The target was thioredoxin from the bacterium Nautilia, a member of a family of small proteins known for thiol-disulfide exchange.

Target sequence: MKKLFFLLLGVYLFASNLNWYSDYKKAFEVAKKENKYVMVDISKHDCPPCEFMKDTVMSGGDVVKILNSKFVLVEYYADADDIPEKFRKHYFNFTPAILFYTNDGKFITGVYGATSYTHFLEELKKIIKG

The binder was a nanobody of 122 residues, starting from this sequence: EVQLQASGGGLVQAGGSLRLSCAASGSIYRINVMAWYRQSPGKERELVAKSNRRLSYYADSVKGRFTISNDAAKNTVDLQMNSLKPEDTAVYYCNADMLVYVGDGIEEADVWGQGTQVTVSS

The predicted pose of the binder on its target:
């Protein structure tokens, strides 16, 4: 029982290969140090399109690869968290809202609502191209 | 060197309409969001409506009566205000989040226009 639990946990951790920050100030500090962008996911609980983005679109191989290598990830839940004012400007009370910033805080673009894997991958590629 | 110029305010009877316009000028690289705020005496400034290239947001108090529209070619945002009520009386401010040219670079700017008075008489 315990060995099976550890094996499942180990597999689960490797399959869920994204690291989410809850403190945007730390996320920007890390992004500067590692020369990465910042991606902010504004979601809420009981939100099927939010779950689709995280469980299906952001779990795809090429998306995971780009997110881990080029982005620092931050999440907020609009139904539970105070959304920082910096992100509130680009949050239109419509979830999911996925916002992209340079590591010095300049807004790049946003993806609003669920989108296809291919479209999301194309947006990520446009951002890292510069 | 970037400016927002708001216009279209005035005095109107309850039930009437006004159209506010906000034009952005200067060394603009890209406008991300344009917004209208208002402030009544003794109250905090509140967001009325905002828009980007895709989405619009309205405060509950104006939903269905006010319409925000963008003209990206002219860098303008308009607020059509219909079915005006005395409680819509306020100073209205245009605001923009944008990227602007500064020397050889691009910088983020949060720019505010001067207020324009809207007065709705009963």
């Amino acid at each position: 029982m315990k060995k099976l639990f550890f094996l499942l946990l180990g597999v689960y951790l490797f399959a869920s290969n994204l690291n989410w920050y809850s403190d945007y100030k730390k996320a920007f500090e890390v992004a500067k140090k590692e020369n990465k962008y910042v991606m902010v996911d504004i979601s809420k609980h009981d939100c099927p399109p939010c779950e689709f983005m995280k469980d299906t679109v952001m779990s795809g191989g090429d998306v995971v690869k780009i997110l881990n290598s080029k982005f620092v990830l931050v999440e907020y839940y609009a139904d539970a968290d105070d959304i920082p004012e910096k992100f509130r400007k680009h949050y239109f009370n419509f979830t999911p809202a996925i916002l992209f910033y340079t590591n010095d805080g300049k807004f790049i673009t946003g993806v609003y609502g669920a989108t296809s894997y291919t479209h999301f991958l194309e947006e990520l590629k446009k951002i890292i191209k510069g | 060197e970037v400016q927002l110029q708001a216009s279209g305010g005035g005095l109107v009877q309850a039930g009437g309409s006004l159209r506010l316009s906000c034009a952005a000028s200067g060394s603009i690289y890209r406008i991300n969001v344009m917004a209208w705020y208002r402030q009544s005496p003794g109250k905090e400034r509140e967001l009325v409506a905002k828009s980007n290239r895709r989405l619009s947001y309205y405060a509950d108090s104006v939903k269905g009566r006010f319409t925000i529209s963008n003209d990206a070619a002219k860098n303008t945002v308009d607020l059509q205000m219909n079915s005006l009520k005395p409680e819509d009386t306020a100073v209205y401010y245009c605001n923009a989040d944008m990227l602007v040219y500064v020397g050889d670079g691009i910088e983020e700017a949060d720019v505010w226009g001067q207020g324009t008075q809207v007065t709705v008489s009963s």

The site on the target spanned a helical stretch (R88, K89 and H90), a nearby loop (F92, N93 and F94), and a segment running from K106 and F107 into a strand bearing I108 and Y112. It offered positive charges, aromatic rings and exposed backbone, which the nanobody met with its three binding loops, CDR1, CDR2 and CDR3. Numbering here is sequential along each chain and follows no antibody scheme.

All structures and effects on binding were computed, and none was tested in an experiment. Each mutant was made from the best design so far, called the working design, and compared with it.

The first mutant changed R to V at position 54 in CDR2, where the arginine lay against the target's Y112. It was predicted to bind more weakly and was dropped. Valine still touched Y112, and the binder's L55 gained contact with the target's F94, so the contacts did not explain the decline.

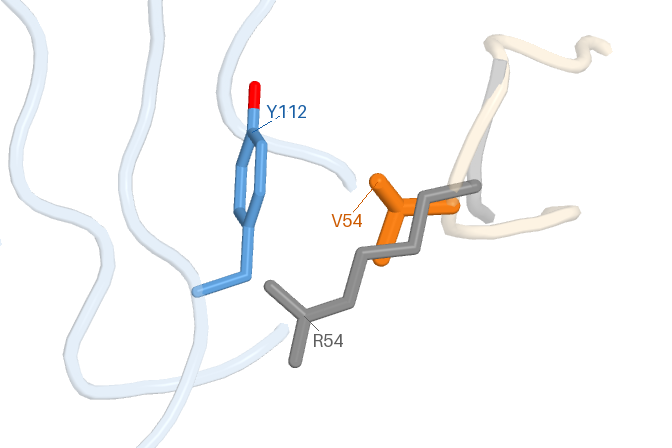
R to V at position 54 beside the target's Y112, with the old side chain in gray, the new one in orange and target residues in blue. The close-ups each come from a single predicted structure, whose polar contacts are dashed; some don't hold up in repeat predictions, and the text doesn't count them.

Also in CDR2, S to Y at position 51 replaced a serine that only grazed the target's F92. The edit was predicted to be very damaging, and serine stayed. Tyrosine made no more of F92 than serine had. Elsewhere, the binder's L55 reached the target's F94, and a hydrogen bond to the target's F107 backbone was lost by the binder's R30 and gained by its E108. The large ring may have disturbed the loops while adding little contact of its own.

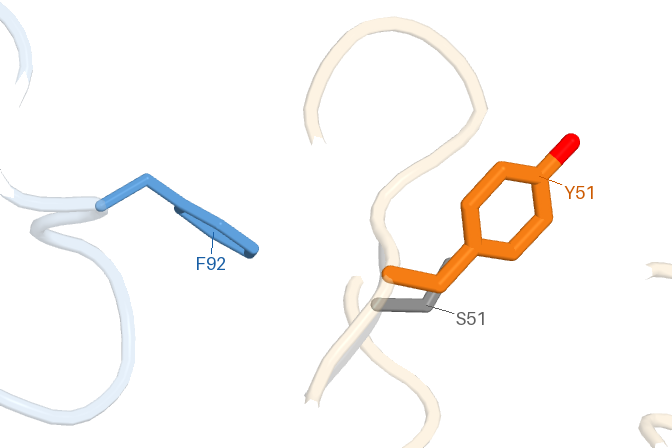
S to Y at position 51, near the target's F92.

Next came K to S at position 50. This CDR2 lysine hydrogen-bonded to the target's backbone at R88, K89 and Y91 and rested against F92. The mutant was predicted to bind much more tightly and became the working design.

Serine sat against the target's K89 and kept the bond to its backbone, and the nanobody shifted its pose. The binder's N32 gained a hydrogen bond to the target's I108 backbone, and its V33 met the target's K89 and H90. In exchange, its R30 lost the bond to the target's F107 and its L99 left the target's K106. Removing a long, positive side chain beside a positive patch probably let the nanobody settle into a better fit.

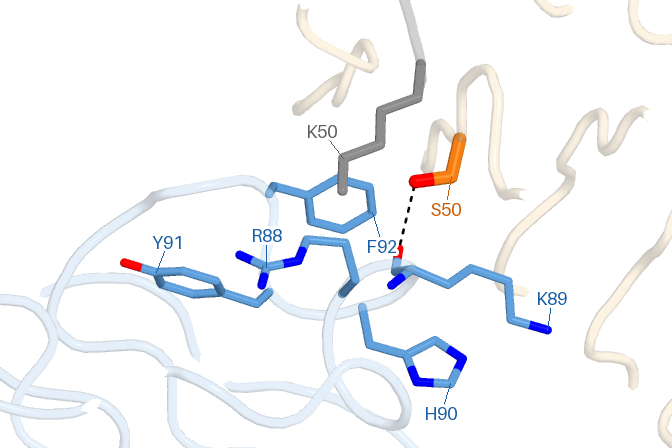
K to S at position 50, with the target's R88, K89, H90, Y91 and F92.

With S50 in place, L to V at position 55 shortened a CDR2 side chain nestled among the target's F92, F94 and Y112. This was predicted to destabilize the complex greatly, so leucine was retained. Valine kept F92 and F94 but lost Y112, and the binder's Y57 came away from the target's R88. Valine seemed too short to span the aromatic cluster.

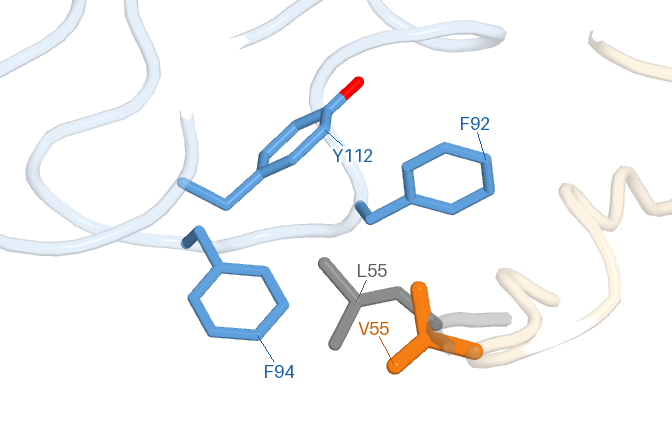
L to V at position 55, among the target's F92, F94 and Y112.

In CDR1, N to K at position 32 replaced the asparagine that hydrogen-bonded to the target's I108 backbone. The edit was predicted to be tolerated, with no clear gain, and was not adopted. Lysine bonded to the backbone of both F107 and I108 and leaned on I108, while the binder's E108 lost touch with the target's T102. The cost of holding a flexible lysine still may have offset the added contacts.

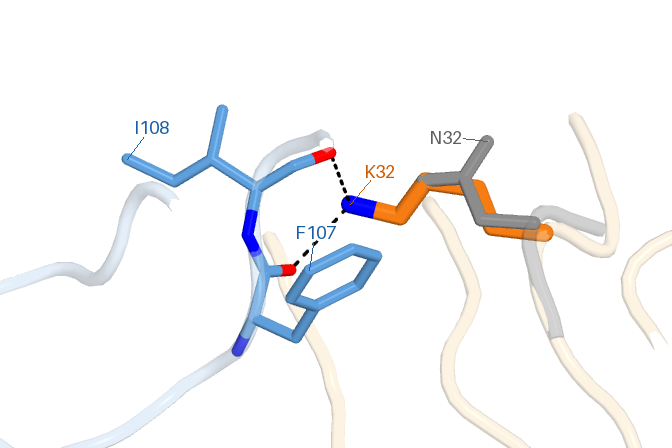
N to K at position 32, beside the target's F107 and I108.

The tyrosine at CDR2 position 57 lay across the target's R88, F92 and N93. Changing it from Y to E made the nanobody far less likely to bind, by the model, and the edit was discarded. Glutamate touched only F92 and formed no salt bridge with R88, despite their opposite charges. The broad surface of the ring was probably worth more here than a negative charge.

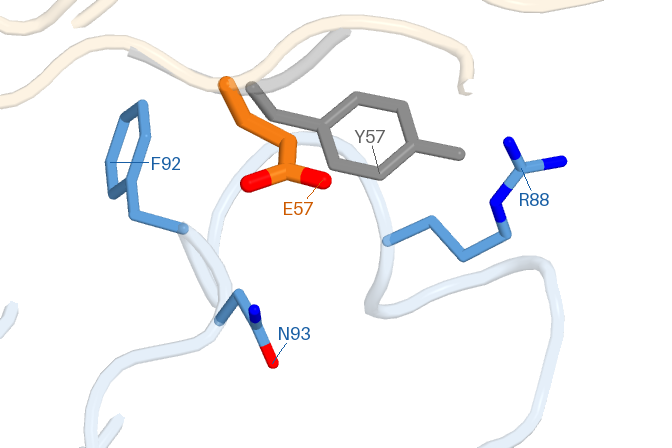
Y to E at position 57, with the target's R88, F92 and N93.

Another CDR2 mutant changed N to M at position 52, where asparagine contacted the target's F92. It was predicted to bind more weakly and was set aside. Methionine reached the target's F107 and Y112 as well as F92, but the binder's V33 lost its own contact with F92. The longer side chain may have won its contacts at the expense of a neighbor's fit.

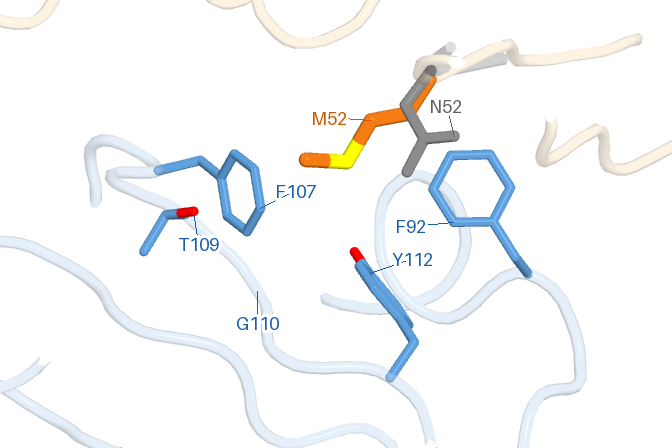
N to M at position 52, with the target's F92, F107, T109, G110 and Y112.

S to T at position 51 added a methyl group to the serine at the fringe of the target's F92. The mutant was about as likely to bind as the working design, by the model, so serine remained. Threonine likewise only brushed F92. Together with the tyrosine result, this suggested a position that accepted small side chains and contributed little directly.

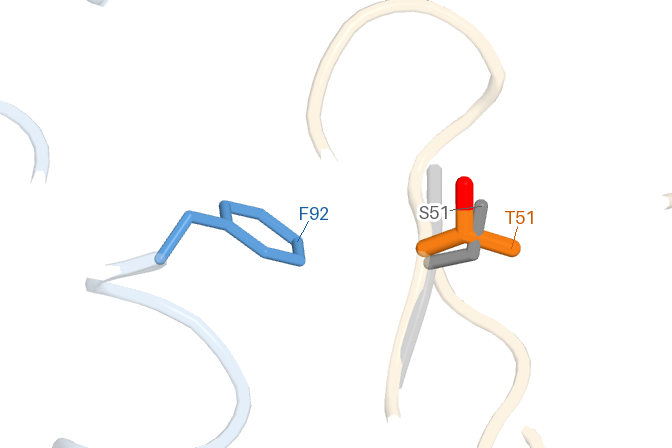
S to T at position 51, near the target's F92.

V to D at position 33 put a charge in CDR1, where valine sat among the target's K89, H90, F92 and F107. The edit was predicted to be severely damaging and was rejected. Aspartate kept only H90, and the losses spread: the binder's N32 lost its bond to the target's I108 backbone, and its Y37 and D97 no longer pressed against the target's K89 and H90, respectively. Stripping water from a carboxylate is costly, and this partly aromatic pocket probably offered little in return.

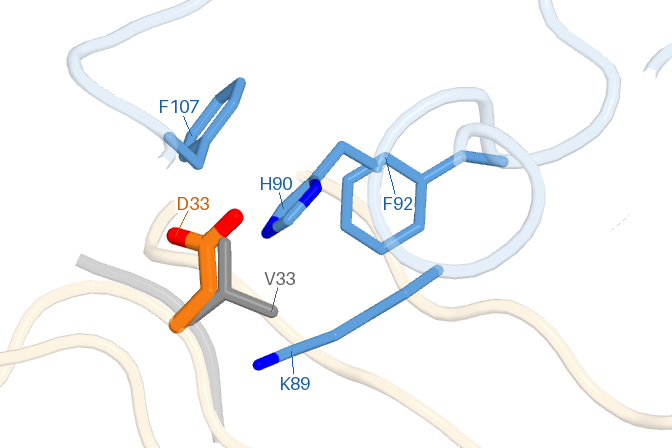
V to D at position 33, among the target's K89, H90, F92 and F107.

Y to R at position 57 again replaced the ring that covered the target's R88, F92 and N93. It was predicted to destabilize the complex, and tyrosine stayed. Arginine touched R88 and F92 and hydrogen-bonded to N93 and the target's Y91 backbone, but it also brought its positive charge close to that of R88. Repulsion, along with the loss of the ring, may have outweighed the new bonds.

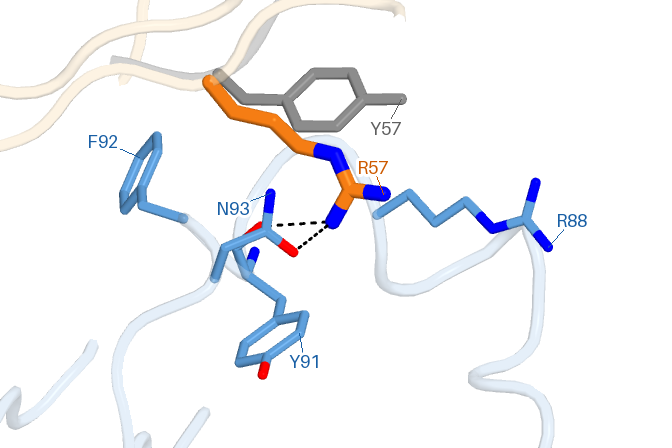
Y to R at position 57, with the target's R88, Y91, F92 and N93.

The next edit was S to Y at position 50, where serine touched the target's K89 and bonded to its backbone. By the model, this mutant was far less likely to bind, and it was abandoned. It could not be placed reliably on the target, so its contacts were unknown. Since serine had also outperformed lysine, a plausible reading was that the closer fit left little room here.

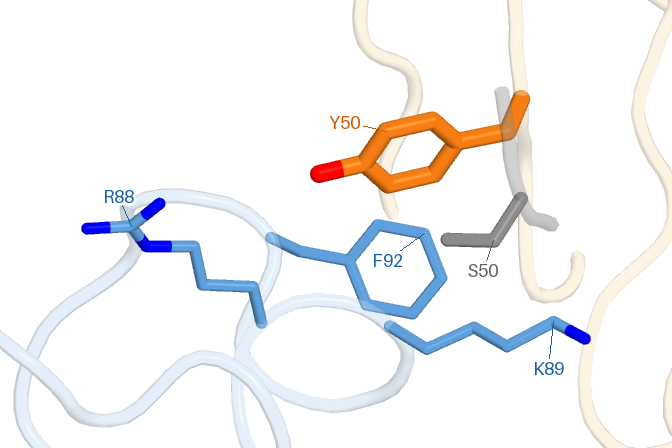
S to Y at position 50, with the target's R88, K89 and F92.

N to W at position 32 put a large ring system in place of the asparagine bonded to the target's I108 backbone. Binding was predicted to be weaker, so asparagine was kept. Tryptophan preserved that bond and lay against the target's F107. These contacts gave no clear reason for the result, though rigid bulk may have been harder to accommodate than flexible lysine.

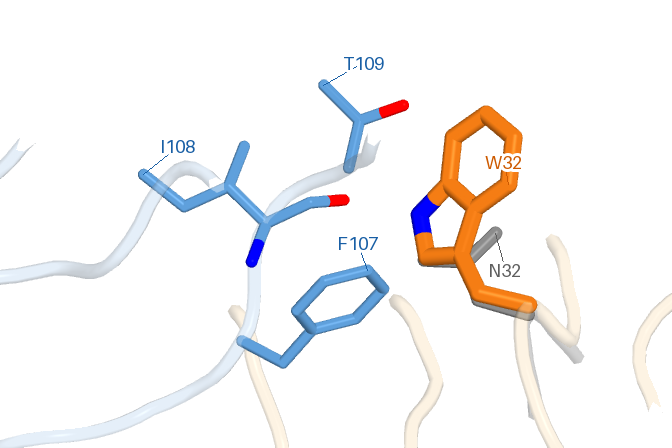
N to W at position 32, beside the target's F107, I108 and T109.

Y to H at position 57 substituted a smaller, more polar ring for the one touching the target's R88, F92 and N93. The edit was predicted to be damaging and was not carried forward. Histidine reached only F92. Like the glutamate and arginine results, this pointed to a preference for a large, uncharged aromatic side chain.

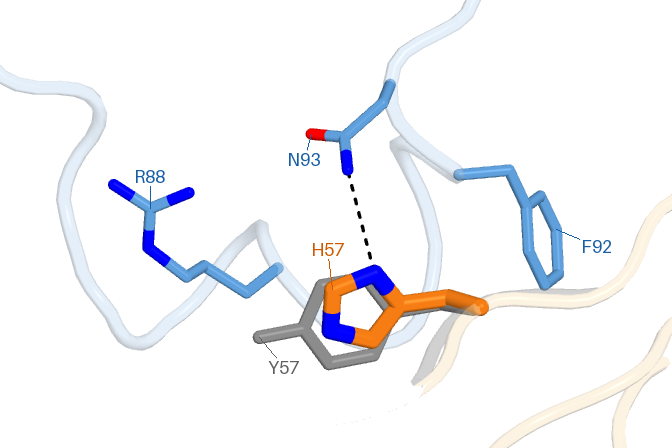
Y to H at position 57, with the target's R88, F92 and N93.

V to G at position 33 removed the side chain that contacted the target's K89, H90, F92 and F107. The mutant was less likely to bind, by the model, and valine remained. Glycine made no lasting contact with the target. Leaving the pocket empty appeared costly, though less so than putting aspartate in it.

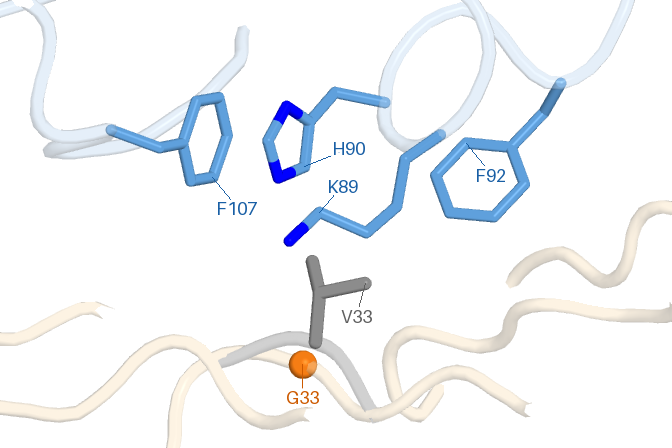
V to G at position 33, among the target's K89, H90, F92 and F107.

N to Q at position 52 kept the amide that lay against the target's F92 but lengthened the side chain by one carbon. The mutant was predicted to bind much more weakly and was dropped. Glutamine still touched F92, so the contacts left the large effect unexplained. Because methionine had also fared worse, side chains longer than asparagine may have fitted poorly.

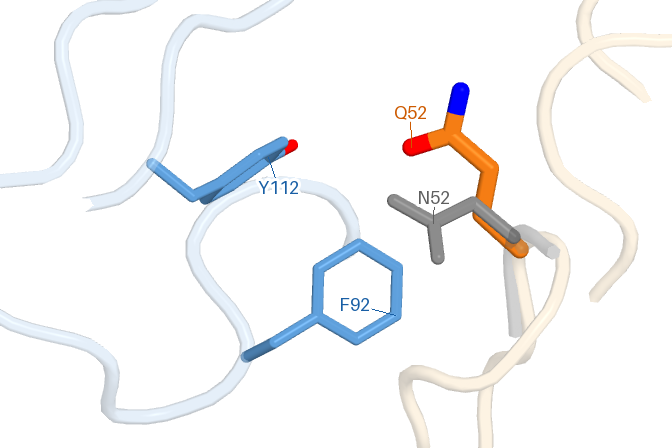
N to Q at position 52, near the target's F92 and Y112.

L to I at position 55 swapped the leucine among the target's F92, F94 and Y112 for its isomer. This was predicted to destabilize the complex, and leucine stayed. Isoleucine touched the same rings, so any difference probably lay in the finer fit. Both it and valine branch close to the backbone, which may have suited this spot poorly, with the shorter valine suffering more.

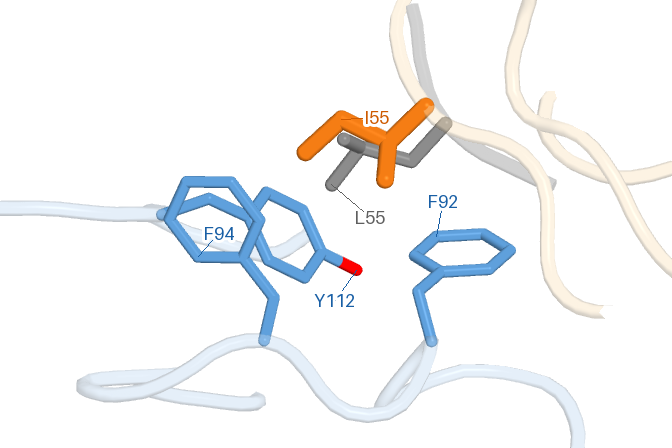
L to I at position 55, among the target's F92, F94 and Y112.

At the base of CDR3, N to W at position 95 replaced an asparagine that hydrogen-bonded to the target's K89. The edit was predicted to be highly damaging and was discarded. No trustworthy arrangement of the complex emerged. Tryptophan may have both removed a polar partner for K89 and crowded the space that the lysine occupied.

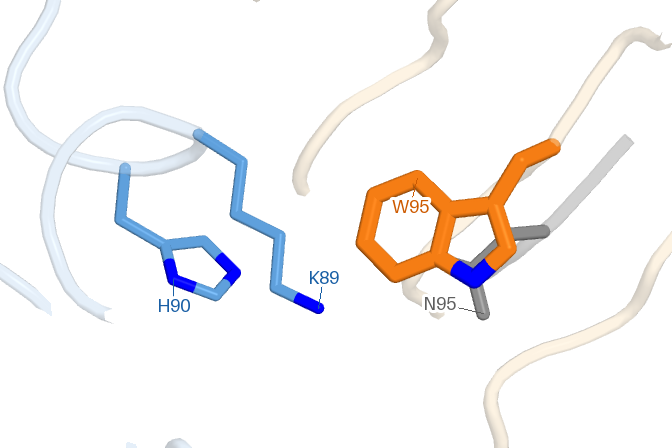
N to W at position 95, with the target's K89 and H90.

Farther along CDR3, E to A at position 108 trimmed a glutamate that rested on the target's T102, K106 and I108. The edit was predicted to be advantageous and joined the working design. Alanine only skimmed those residues and F107, while the binder's R54 gained a hydrogen bond to the target's Y112 backbone. Glutamate had formed no salt bridge with K106, so removing it may have relieved a poorly compensated charge and let the loops adjust.

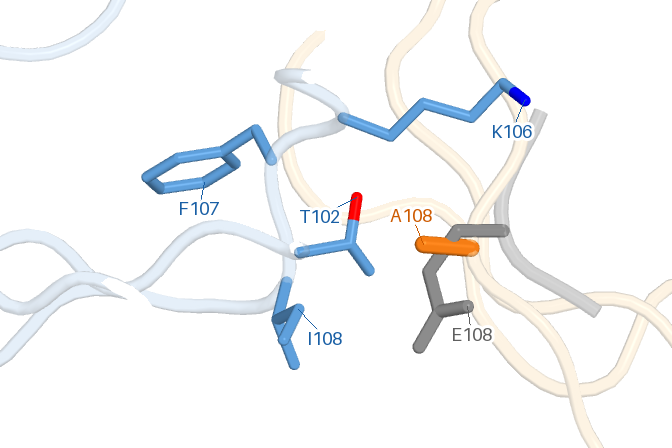
E to A at position 108, with the target's T102, K106, F107 and I108.

The best design overall carried K to S at position 50 and E to A at position 108. It was predicted to bind much more tightly than the starting nanobody, and its interface was modeled with confidence.

Final sequence: EVQLQASGGGLVQAGGSLRLSCAASGSIYRINVMAWYRQSPGKERELVASSNRRLSYYADSVKGRFTISNDAAKNTVDLQMNSLKPEDTAVYYCNADMLVYVGDGIEAADVWGQGTQVTVSS

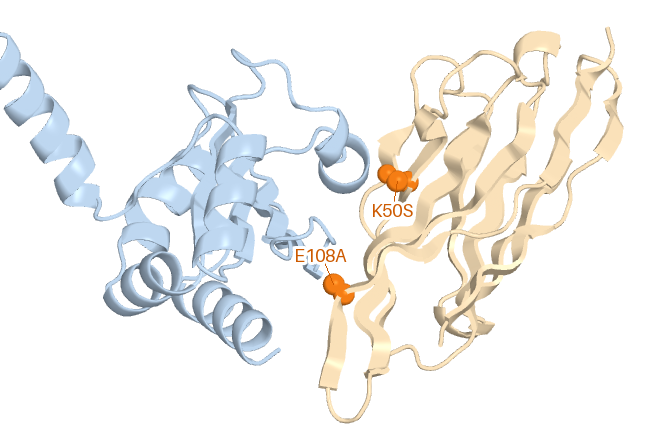
The whole final complex, with the target in pale blue, the binder in pale orange and the side chains that differ from the start as orange spheres.

The predictions favored a binder that made room for the target's K89 and supplied it with polar partners. On the binder, that meant a small S50 bonding to the lysine's backbone, N95 offering a hydrogen bond, and D97 forming a salt bridge while also bonding to the target's H90. The binder's A35, Y37 and L47 lined the same space.

Around the target's F92 and the aromatic rings near it, the predictions favored closely matched shapes: a compact, hydrophobic valine at binder position 33, a short asparagine at 52, leucine at 55 and a broad tyrosine ring at 57. Along the target's strand, the binder's N32 and R54 supplied hydrogen bonds to the backbone, with lysine tolerated at 32. Small side chains suited binder positions 51 and 108.

The things to avoid, by the model, were bulk at binder positions 50, 51 and 95, tryptophan at 32, an acid or a gap at 33, extra length at 52, valine at 54, branching near the backbone at 55, and a charge or a smaller ring at 57. Added contacts alone were a poor guide, and both edits predicted to stabilize the complex replaced a long, charged side chain with a small one.